The target was the biopolymer transporter ExbD from Pseudomonadota.

Target sequence: MPCCAATPCMMPAPRPDAPVFLTVKADHGLALGETNVTEDSLPDALAATTQGNRDARILLRADKTVDYGTLMGVMDQLRAAGYLKVAVVNLQKTGEGSMAP

Starting minibinder sequence: SNSERESREEYEEYLRILKIMMAWIDILIEKFPEEISEEARRKYRELRREVAEAEKNPDAYEKLEKLPDEFFKLFLEILASVA

The two are predicted to dock like this:
């Protein structure tokens, strides 16, 4: 939560408990946070982002056009790398692109 | 419809997808046994048995077409319970 009122200058070190966002794009490209990655570079990118913490939560976003095979391939990579706390988001992303009032 | 090109090529892809889901569920049950309900475990054993039978049976093609949807629903439920 960006509580920017007073002083966000307390530079918190990246914490291993912060969730990591992994996005599977419609063209099957992968992005870890803001960084584009490949399947070959994904384990290294995860280790860098989580600082080797296998207990880190991974929030997996997949474009709704992504087929199951592509999604499960990414899941297999996560399992093989040892990241088991994976939540798949956007499964029921309906409405007009904003939160239901 | 005759636009279903080569649905039979999907047999191997379905099997691959199912194996990944089973590997995931196996390790989740091992690591987080208290997070997974008895109903989910029973459903998983039933679906796993169906996959094993489909692997042995030349008629498995049609069964394998429906299994990924059922497995995926179960897989997502288990993931949500653990995460």
């Amino acid at each position: 939560m960006p509580c920017c009122a007073a002083t966000p200058c307390m530079m918190p070190a990246p914490r291993p408990d912060a969730p990591v966002f992994l996005t599977v794009k419609a063209d099957h490209g992968l992005a870890l946070g803001e960084t584009n990655v490949t399947e070959d570079s994904l384990p290294d990118a995860l280790a860098a982002t989580t600082q080797g913490n296998r207990d880190a939560r991974i929030l997996l976003r997949a474009d709704k056009t992504v087929d199951y095979g592509t999604l499960m391939g990414v899941m297999d990579q996560l399992r093989a790398a040892g990241y088991l706390k994976v939540a798949v988001v956007n499964l029921q992303k309906t409405g007009e692109g904003s939160m239901a009032p | 419809s005759n636009s279903e090109r080569e649905s039979r090529e999907e047999y191997e892809e379905y099997l691959r997808i199912l194996k990944i889901m089973m590997a995931w569920i196996d390790i989740l049950i091992e690591k987080f046994p208290e997070e997974i309900s008895e109903e989910a475990r029973r459903k998983y054993r039933e679906l796993r048995r169906e996959v094993a039978e489909a692997e042995k049976n030349p008629d498995a093609y049609e069964k394998l077409e429906k299994l990924p949807d059922e497995f995926f629903k179960l897989f997502l439920e288990i993931l949500a319970s653990v995460a």

All structures and binding effects described here were predicted by computation, and none was measured in a laboratory.

## Trial 1

Mutating binder methionine 21 to valine and aspartate 69 to isoleucine left predicted binding essentially unchanged. Val21, in helix 1, rested against target Met72 as methionine had, suggesting that a shorter nonpolar side chain sufficed. Position 69, in helix 3, only grazed target Tyr68 in either form. The starting design remained the incumbent.

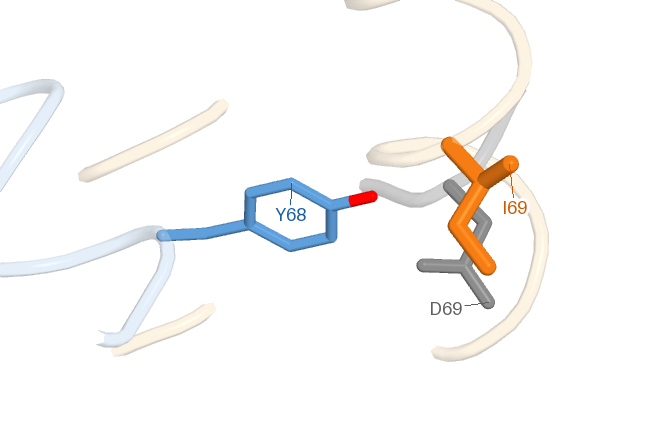
Aspartate 69 to isoleucine beside target Tyr68, with the old side chain gray, the new one orange and target residues blue. Dashes in these pictures mark polar contacts in a single prediction; a bond that most other predictions lack is treated as absent in the text.

## Trial 2

The mutations phenylalanine 32 to methionine and leucine 76 to isoleucine were predicted to be tolerated. Loop residue 32 kept target Leu84 but lost Lys85, while residue 76 in helix 3 kept target Val88 but lost Leu91. The remaining hydrophobic contacts apparently sufficed, but neither mutation was retained.

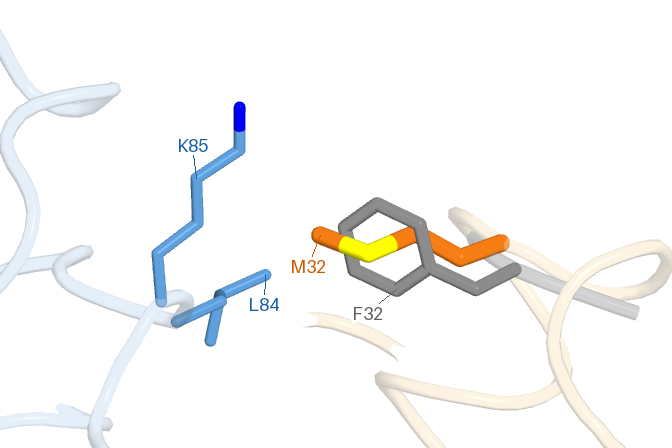
Phenylalanine 32 to methionine, with target Leu84 and Lys85.

## Trial 3

With alanine 23 to proline and aspartate 69 to glutamate, the modelled interface deteriorated, and the pair was dropped. Pro23 lost target Arg79, and Glu69 lost the faint contact with target Tyr68. Binder Ile17 also left target Tyr68 and Gly69, and binder Trp24 moved its hydrogen bond from the backbone of target Met75 to that of Leu84. Proline lacks the amide hydrogen that a helix uses and may have distorted helix 1, although it was not tested alone.

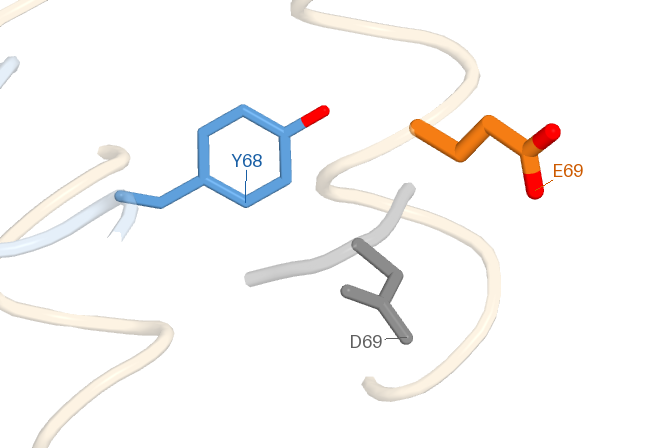
Aspartate 69 to glutamate, with target Tyr68.

## Trial 4

Changing tryptophan 24 to histidine and leucine 79 to isoleucine lowered predicted affinity, so the incumbent stood. Trp24 had lain against target Met75, Leu78, Arg79, Leu84 and Val86 and hydrogen bonded to the Met75 backbone. His24 kept only Arg79. In helix 3, Ile79 exchanged target Met75 for Val86, Ala87 and Val88. The likelier cause was that the smaller, more polar histidine could not cover this largely hydrophobic patch.

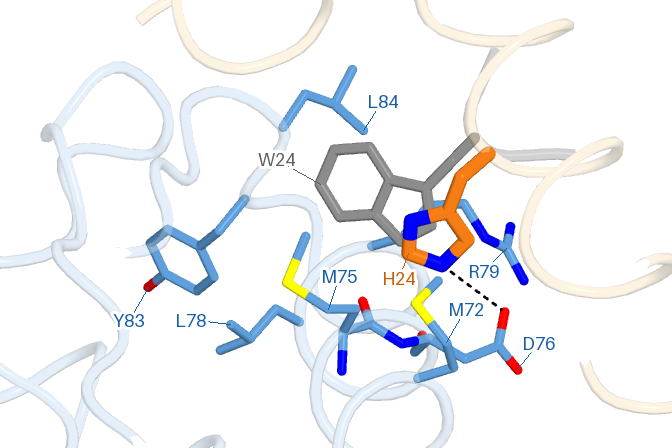
Tryptophan 24 to histidine, among target residues including Met75, Leu78, Arg79 and Leu84.

## Trial 5

Proline 68 to isoleucine, together with aspartate 69 to proline, improved predicted binding. Pro68 had made no consistent contact, whereas Ile68 lay against target Tyr68. Pro69 only brushed that tyrosine, as aspartate had. A branched hydrocarbon meeting the aromatic ring could explain the gain, though relocating the proline in helix 3 may also have mattered. This design became the incumbent.

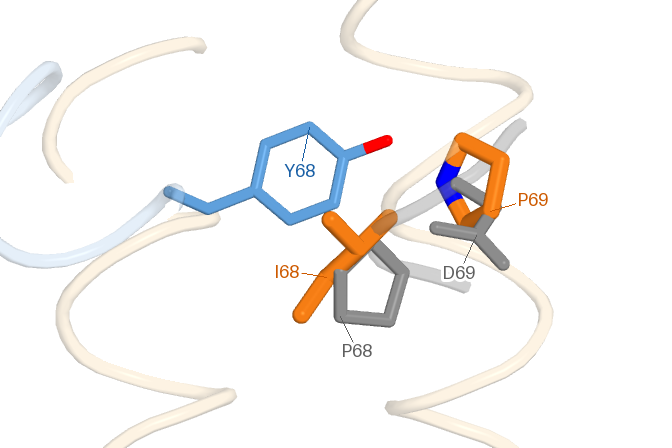
Proline 68 to isoleucine and aspartate 69 to proline, with target Tyr68.

## Trial 6

A design carrying isoleucine 20 to glutamate and leucine 79 to tyrosine was far less likely to bind, by the model, and was discarded. Ile20 had contacted target Met72 and Asp76, and Leu79 had lightly touched target Met75, Leu84, Val86 and Val88. The variant could not be placed reliably, so its contacts were unknown. Repulsion between glutamate and target Asp76, or crowding by tyrosine, remained conjecture.

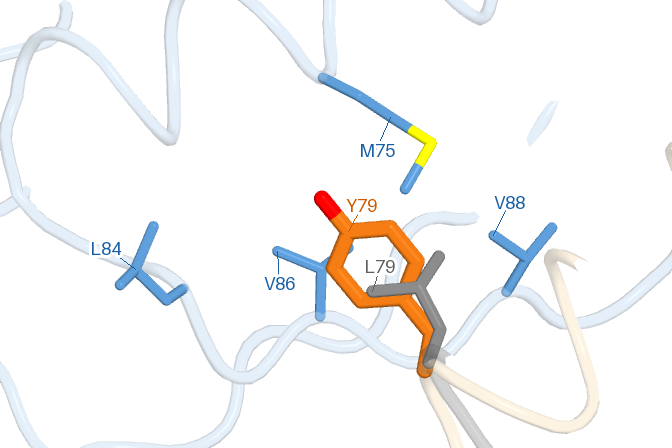
Leucine 79 to tyrosine, with target Met75, Leu84, Val86 and Val88.

## Trial 7

Mutating isoleucine 20 to leucine and phenylalanine 75 to serine was predicted to be severely damaging, and neither was kept. Leu20 still met target Met72 and Asp76, but Ser75 in helix 3 lost target Met72 and Met75. Binder Arg16 lost its hydrogen bond to the target Gly69 backbone, and binder Ile17 and Ala23 parted from target Met72 and Arg79, respectively. Removing hydrophobic cover from the two methionines was a plausible cause, though Leu20 may have contributed.

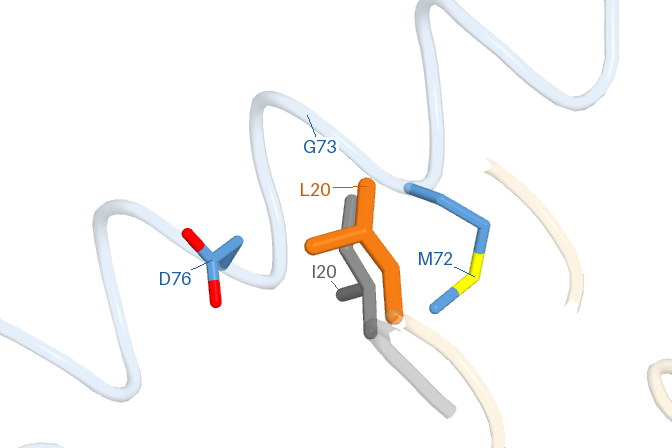
Isoleucine 20 to leucine, with target Met72, Gly73 and Asp76.

## Trial 8

After serine 7 to arginine and glutamate 9 to arginine, predicted affinity was about the same. Neither helix 1 position engaged the target before or after, so the added positive charge presumably had no partner. The incumbent stayed.

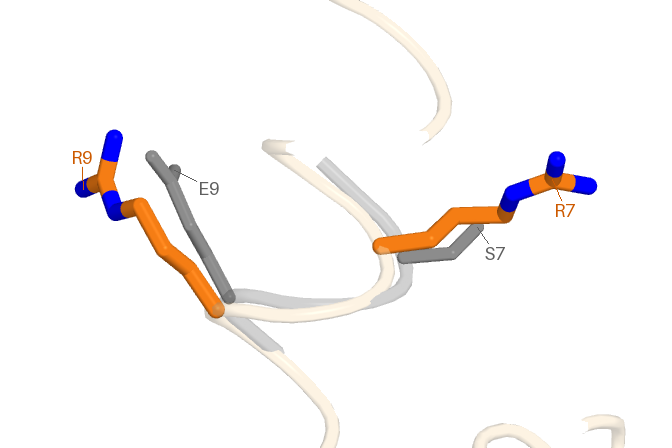
Serine 7 to arginine and glutamate 9 to arginine, with the old binder overlaid on the new pose and no target residue near enough to draw.

## Trial 9

Methionine 21 to histidine and alanine 23 to glutamate left the design about as likely to bind, by the model, and were not adopted. His21 kept target Met72 and added packing and a hydrogen bond with target Tyr68. Glu23 formed a salt bridge with target Arg79 but sat near the like charge of target Asp76. Meanwhile, binder Ile17 lost target Met72, and binder Phe72 lost target Leu71 and Met72. Repulsion and lost packing may have cancelled the polar gains.

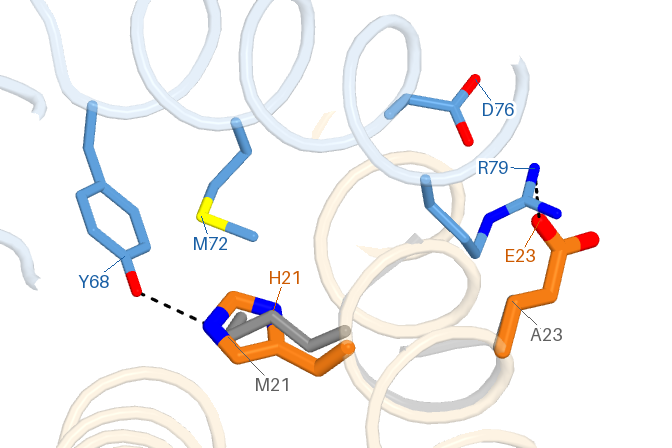
Methionine 21 to histidine and alanine 23 to glutamate, with target Tyr68, Met72, Asp76 and Arg79.

## Trial 10

Combining isoleucine 68 to leucine with leucine 79 to glutamate reduced predicted binding, and the incumbent held. Leu68 stayed on target Tyr68. Glu79 hydrogen bonded to the target Val86 backbone, and the binder Ala83 backbone to target Arg57, but binder Trp24 lost target Leu78. Placing a charge among nonpolar side chains probably cost more than the new bonds returned.

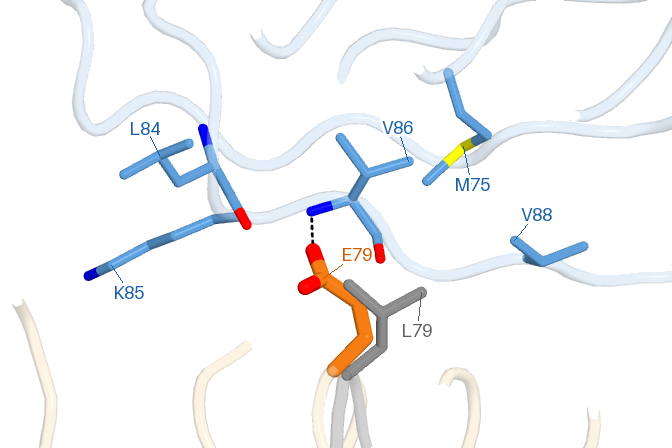
Leucine 79 to glutamate, with target Met75, Leu84, Lys85, Val86 and Val88.

## Trial 11

With isoleucine 20 to lysine and leucine 79 to glutamine, predicted affinity was lower, and both were dropped. Lys20 kept target Met72 and formed a salt bridge with target Asp76, while Gln79 skimmed target Met75, Val86 and Val88. Binder Arg16, Ile17 and Ala23 lost the same contacts as in trial 7. The salt bridge apparently could not offset a looser helix 1 and the replacement of two hydrophobic side chains.

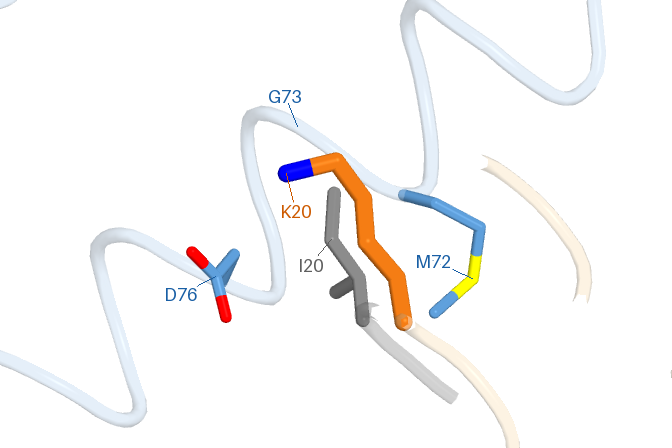
Isoleucine 20 to lysine, with target Met72, Gly73 and Asp76.

## Trial 12

The pair phenylalanine 75 to leucine and alanine 83 to glutamine was predicted to be advantageous, and both entered the incumbent. Leu75 touched target Met72 and Met75 more lightly than phenylalanine had, but remained nonpolar. The terminal Ala83 had only grazed target Arg57 and Val86, whereas Gln83 hydrogen bonded to the Val86 backbone. An amide reaching this target strand could account for the gain, but neither mutation was isolated.

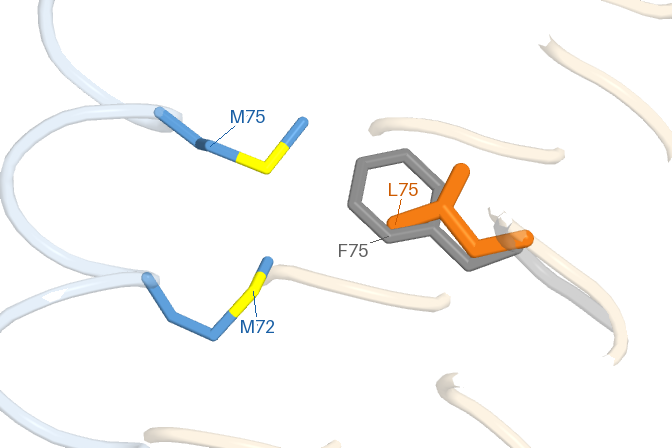
Phenylalanine 75 to leucine, with target Met72 and Met75.

## Trial 13

Serine 3 to alanine and asparagine 57 to aspartate made no appreciable difference to predicted binding. Both lay in binder loops without lasting target contact in either form, which likely explained the result. Neither was carried forward.

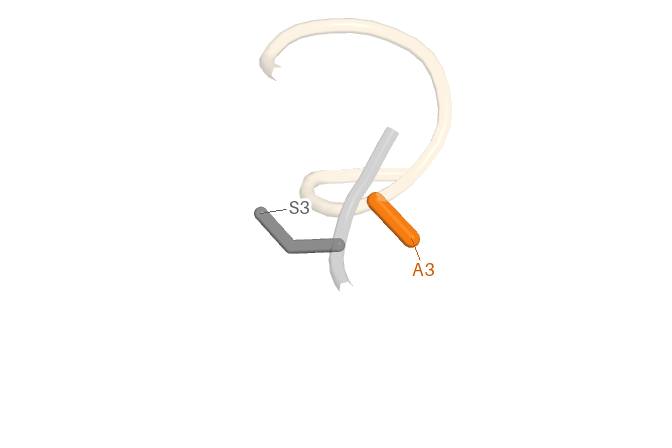
Serine 3 to alanine, with no target residue near enough to draw.

## Trial 14

Mutating serine 7 to arginine and leucine 28 to tyrosine was predicted to be tolerated, and the incumbent remained. Arg7 again made no steady contact. In helix 1, Tyr28 turned a glancing contact with target Leu84 into packing and a hydrogen bond to its backbone. Binder Leu75 settled onto target Met72 and Met75, and binder Gln83 bonded to target Arg57, while binder Ala23 lost target Arg79. The contacts did not explain why these additions brought no benefit.

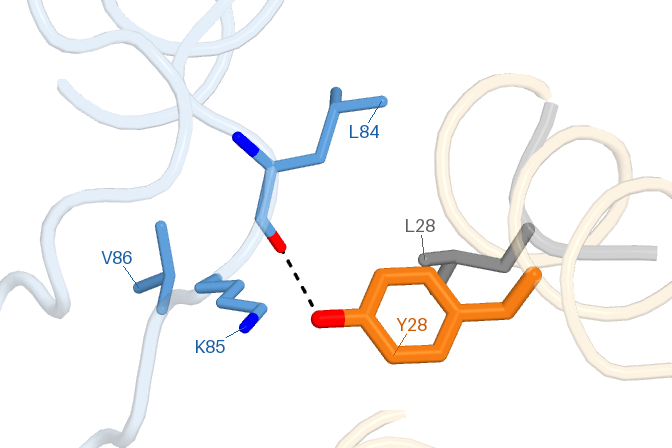
Leucine 28 to tyrosine, with target Leu84, Lys85 and Val86.

## Trial 15

With alanine 40 to asparagine and leucine 79 to methionine, predicted affinity held level, and neither was kept. Position 40, in helix 2, stayed outside the interface. Met79 sat more firmly against target Met75 and Val86 than leucine had. A flexible nonpolar side chain appeared to suit this surface without adding anything over leucine.

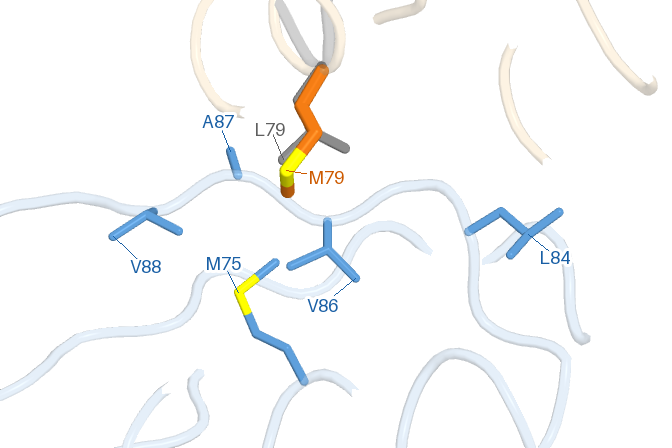
Leucine 79 to methionine, with target Met75, Leu84, Val86, Ala87 and Val88.

## Trial 16

Tyrosine 11 to glutamine, paired with alanine 40 to asparagine, left the modelled interface no better or worse. Neither position had a stable target partner before or after, so the aromatic ring in helix 1 seemed dispensable for contact. The incumbent was retained.

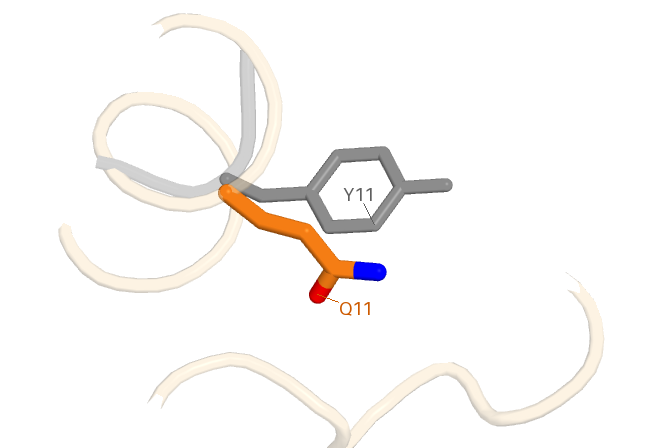
Tyrosine 11 to glutamine, with no target residue within drawing range.

## Trial 17

After glutamate 13 to leucine and glutamate 65 to aspartate, predicted binding was effectively unchanged, and the pair was set aside. Leu13 removed a negative charge near target Asp67 but made no contact of its own, and position 65 stayed unengaged. Binder Arg16 lost its hydrogen bond to the target Gly69 backbone, perhaps offsetting any relief of repulsion.

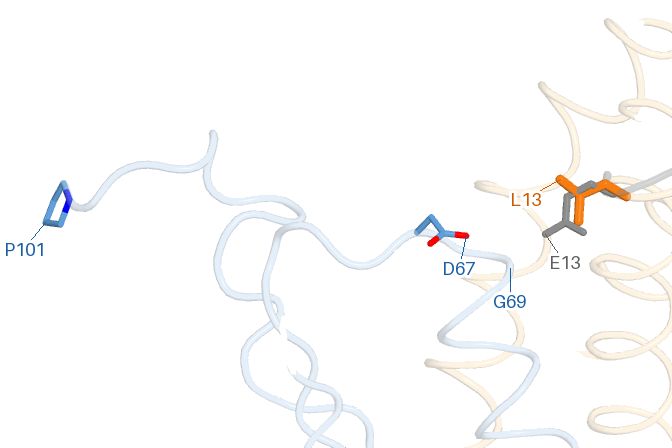
Glutamate 13 to leucine, with target Asp67, Gly69 and Pro101.

## Trial 18

Methionine 21 to leucine and lysine 31 to tyrosine were predicted to be tolerated, but were not adopted. These helix 1 positions kept their respective contacts with target Met72 and Leu84. Both sites seemed to accept different side chains that offered some nonpolar surface.

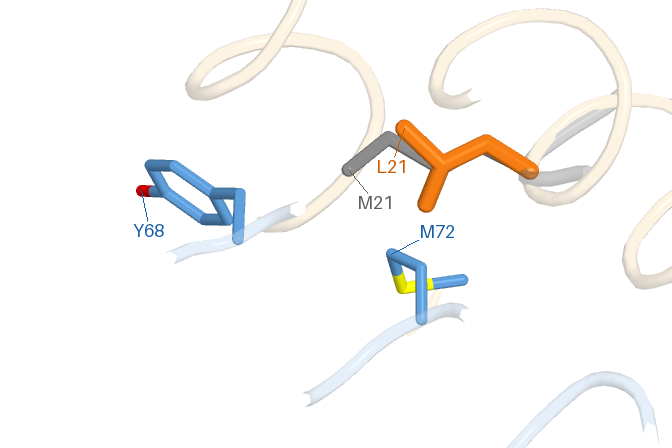
Methionine 21 to leucine, with target Tyr68 and Met72.

## Trial 19

A design with glutamate 65 to arginine and proline 69 to glutamate was about as likely to bind, by the model, and did not replace the incumbent. Arg65 found no steady partner, while Glu69 lay more fully against target Tyr68 than proline had. This suggested that Pro69 was dispensable, and pointed indirectly to position 68 for the gain in trial 5 and to Pro23 for the loss in trial 3.

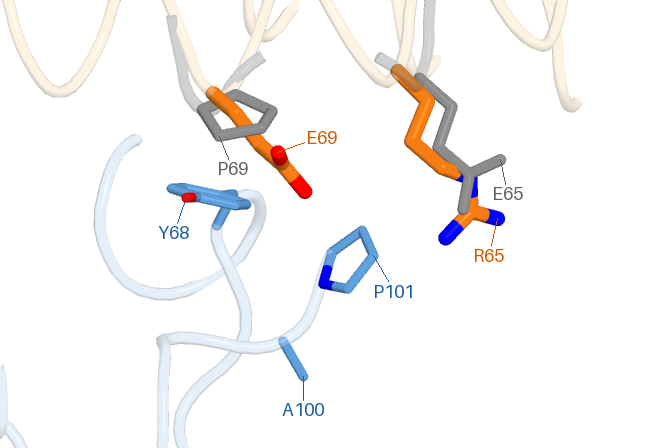
Proline 69 to glutamate and glutamate 65 to arginine, with target Tyr68, Ala100 and Pro101.

## Final design

The best design came from trial 12 and carried proline 68 to isoleucine, aspartate 69 to proline, phenylalanine 75 to leucine and alanine 83 to glutamine. Its predicted binding was improved over the start, and its interface was modelled with confidence.

Final sequence: SNSERESREEYEEYLRILKIMMAWIDILIEKFPEEISEEARRKYRELRREVAEAEKNPDAYEKLEKLIPEFFKLLLEILASVQ

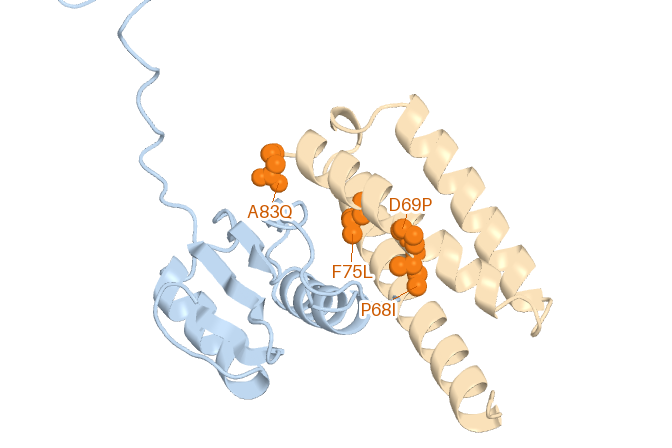
The final complex, with the target pale blue, the binder pale orange and side chains differing from the start as orange spheres.

The predictions favored hydrophobic cover of the target's Tyr68 to Arg79 helix and the neighboring Leu84, Val86 and Val88. Binder helix 1 supplied Ile17, Ile20 and above all Trp24, whose large ring combined broad packing with a hydrogen bond. Helix 3 supplied Phe72 and nonpolar side chains at 68, 75, 76 and 79, and Gln83 added a hydrogen bond to the target backbone. Binder positions 21, 31, 32 and 69 accepted alternatives, and mutations away from the interface gained nothing.

Although mutations always came in pairs, the predictions argued against proline at binder position 23, histidine at 24, serine at 75, and charged, polar or bulky aromatic residues at 79. Every design that replaced Ile20 also fared worse. Overall, the model favored preserving nonpolar packing over trading it for salt bridges or hydrogen bonds.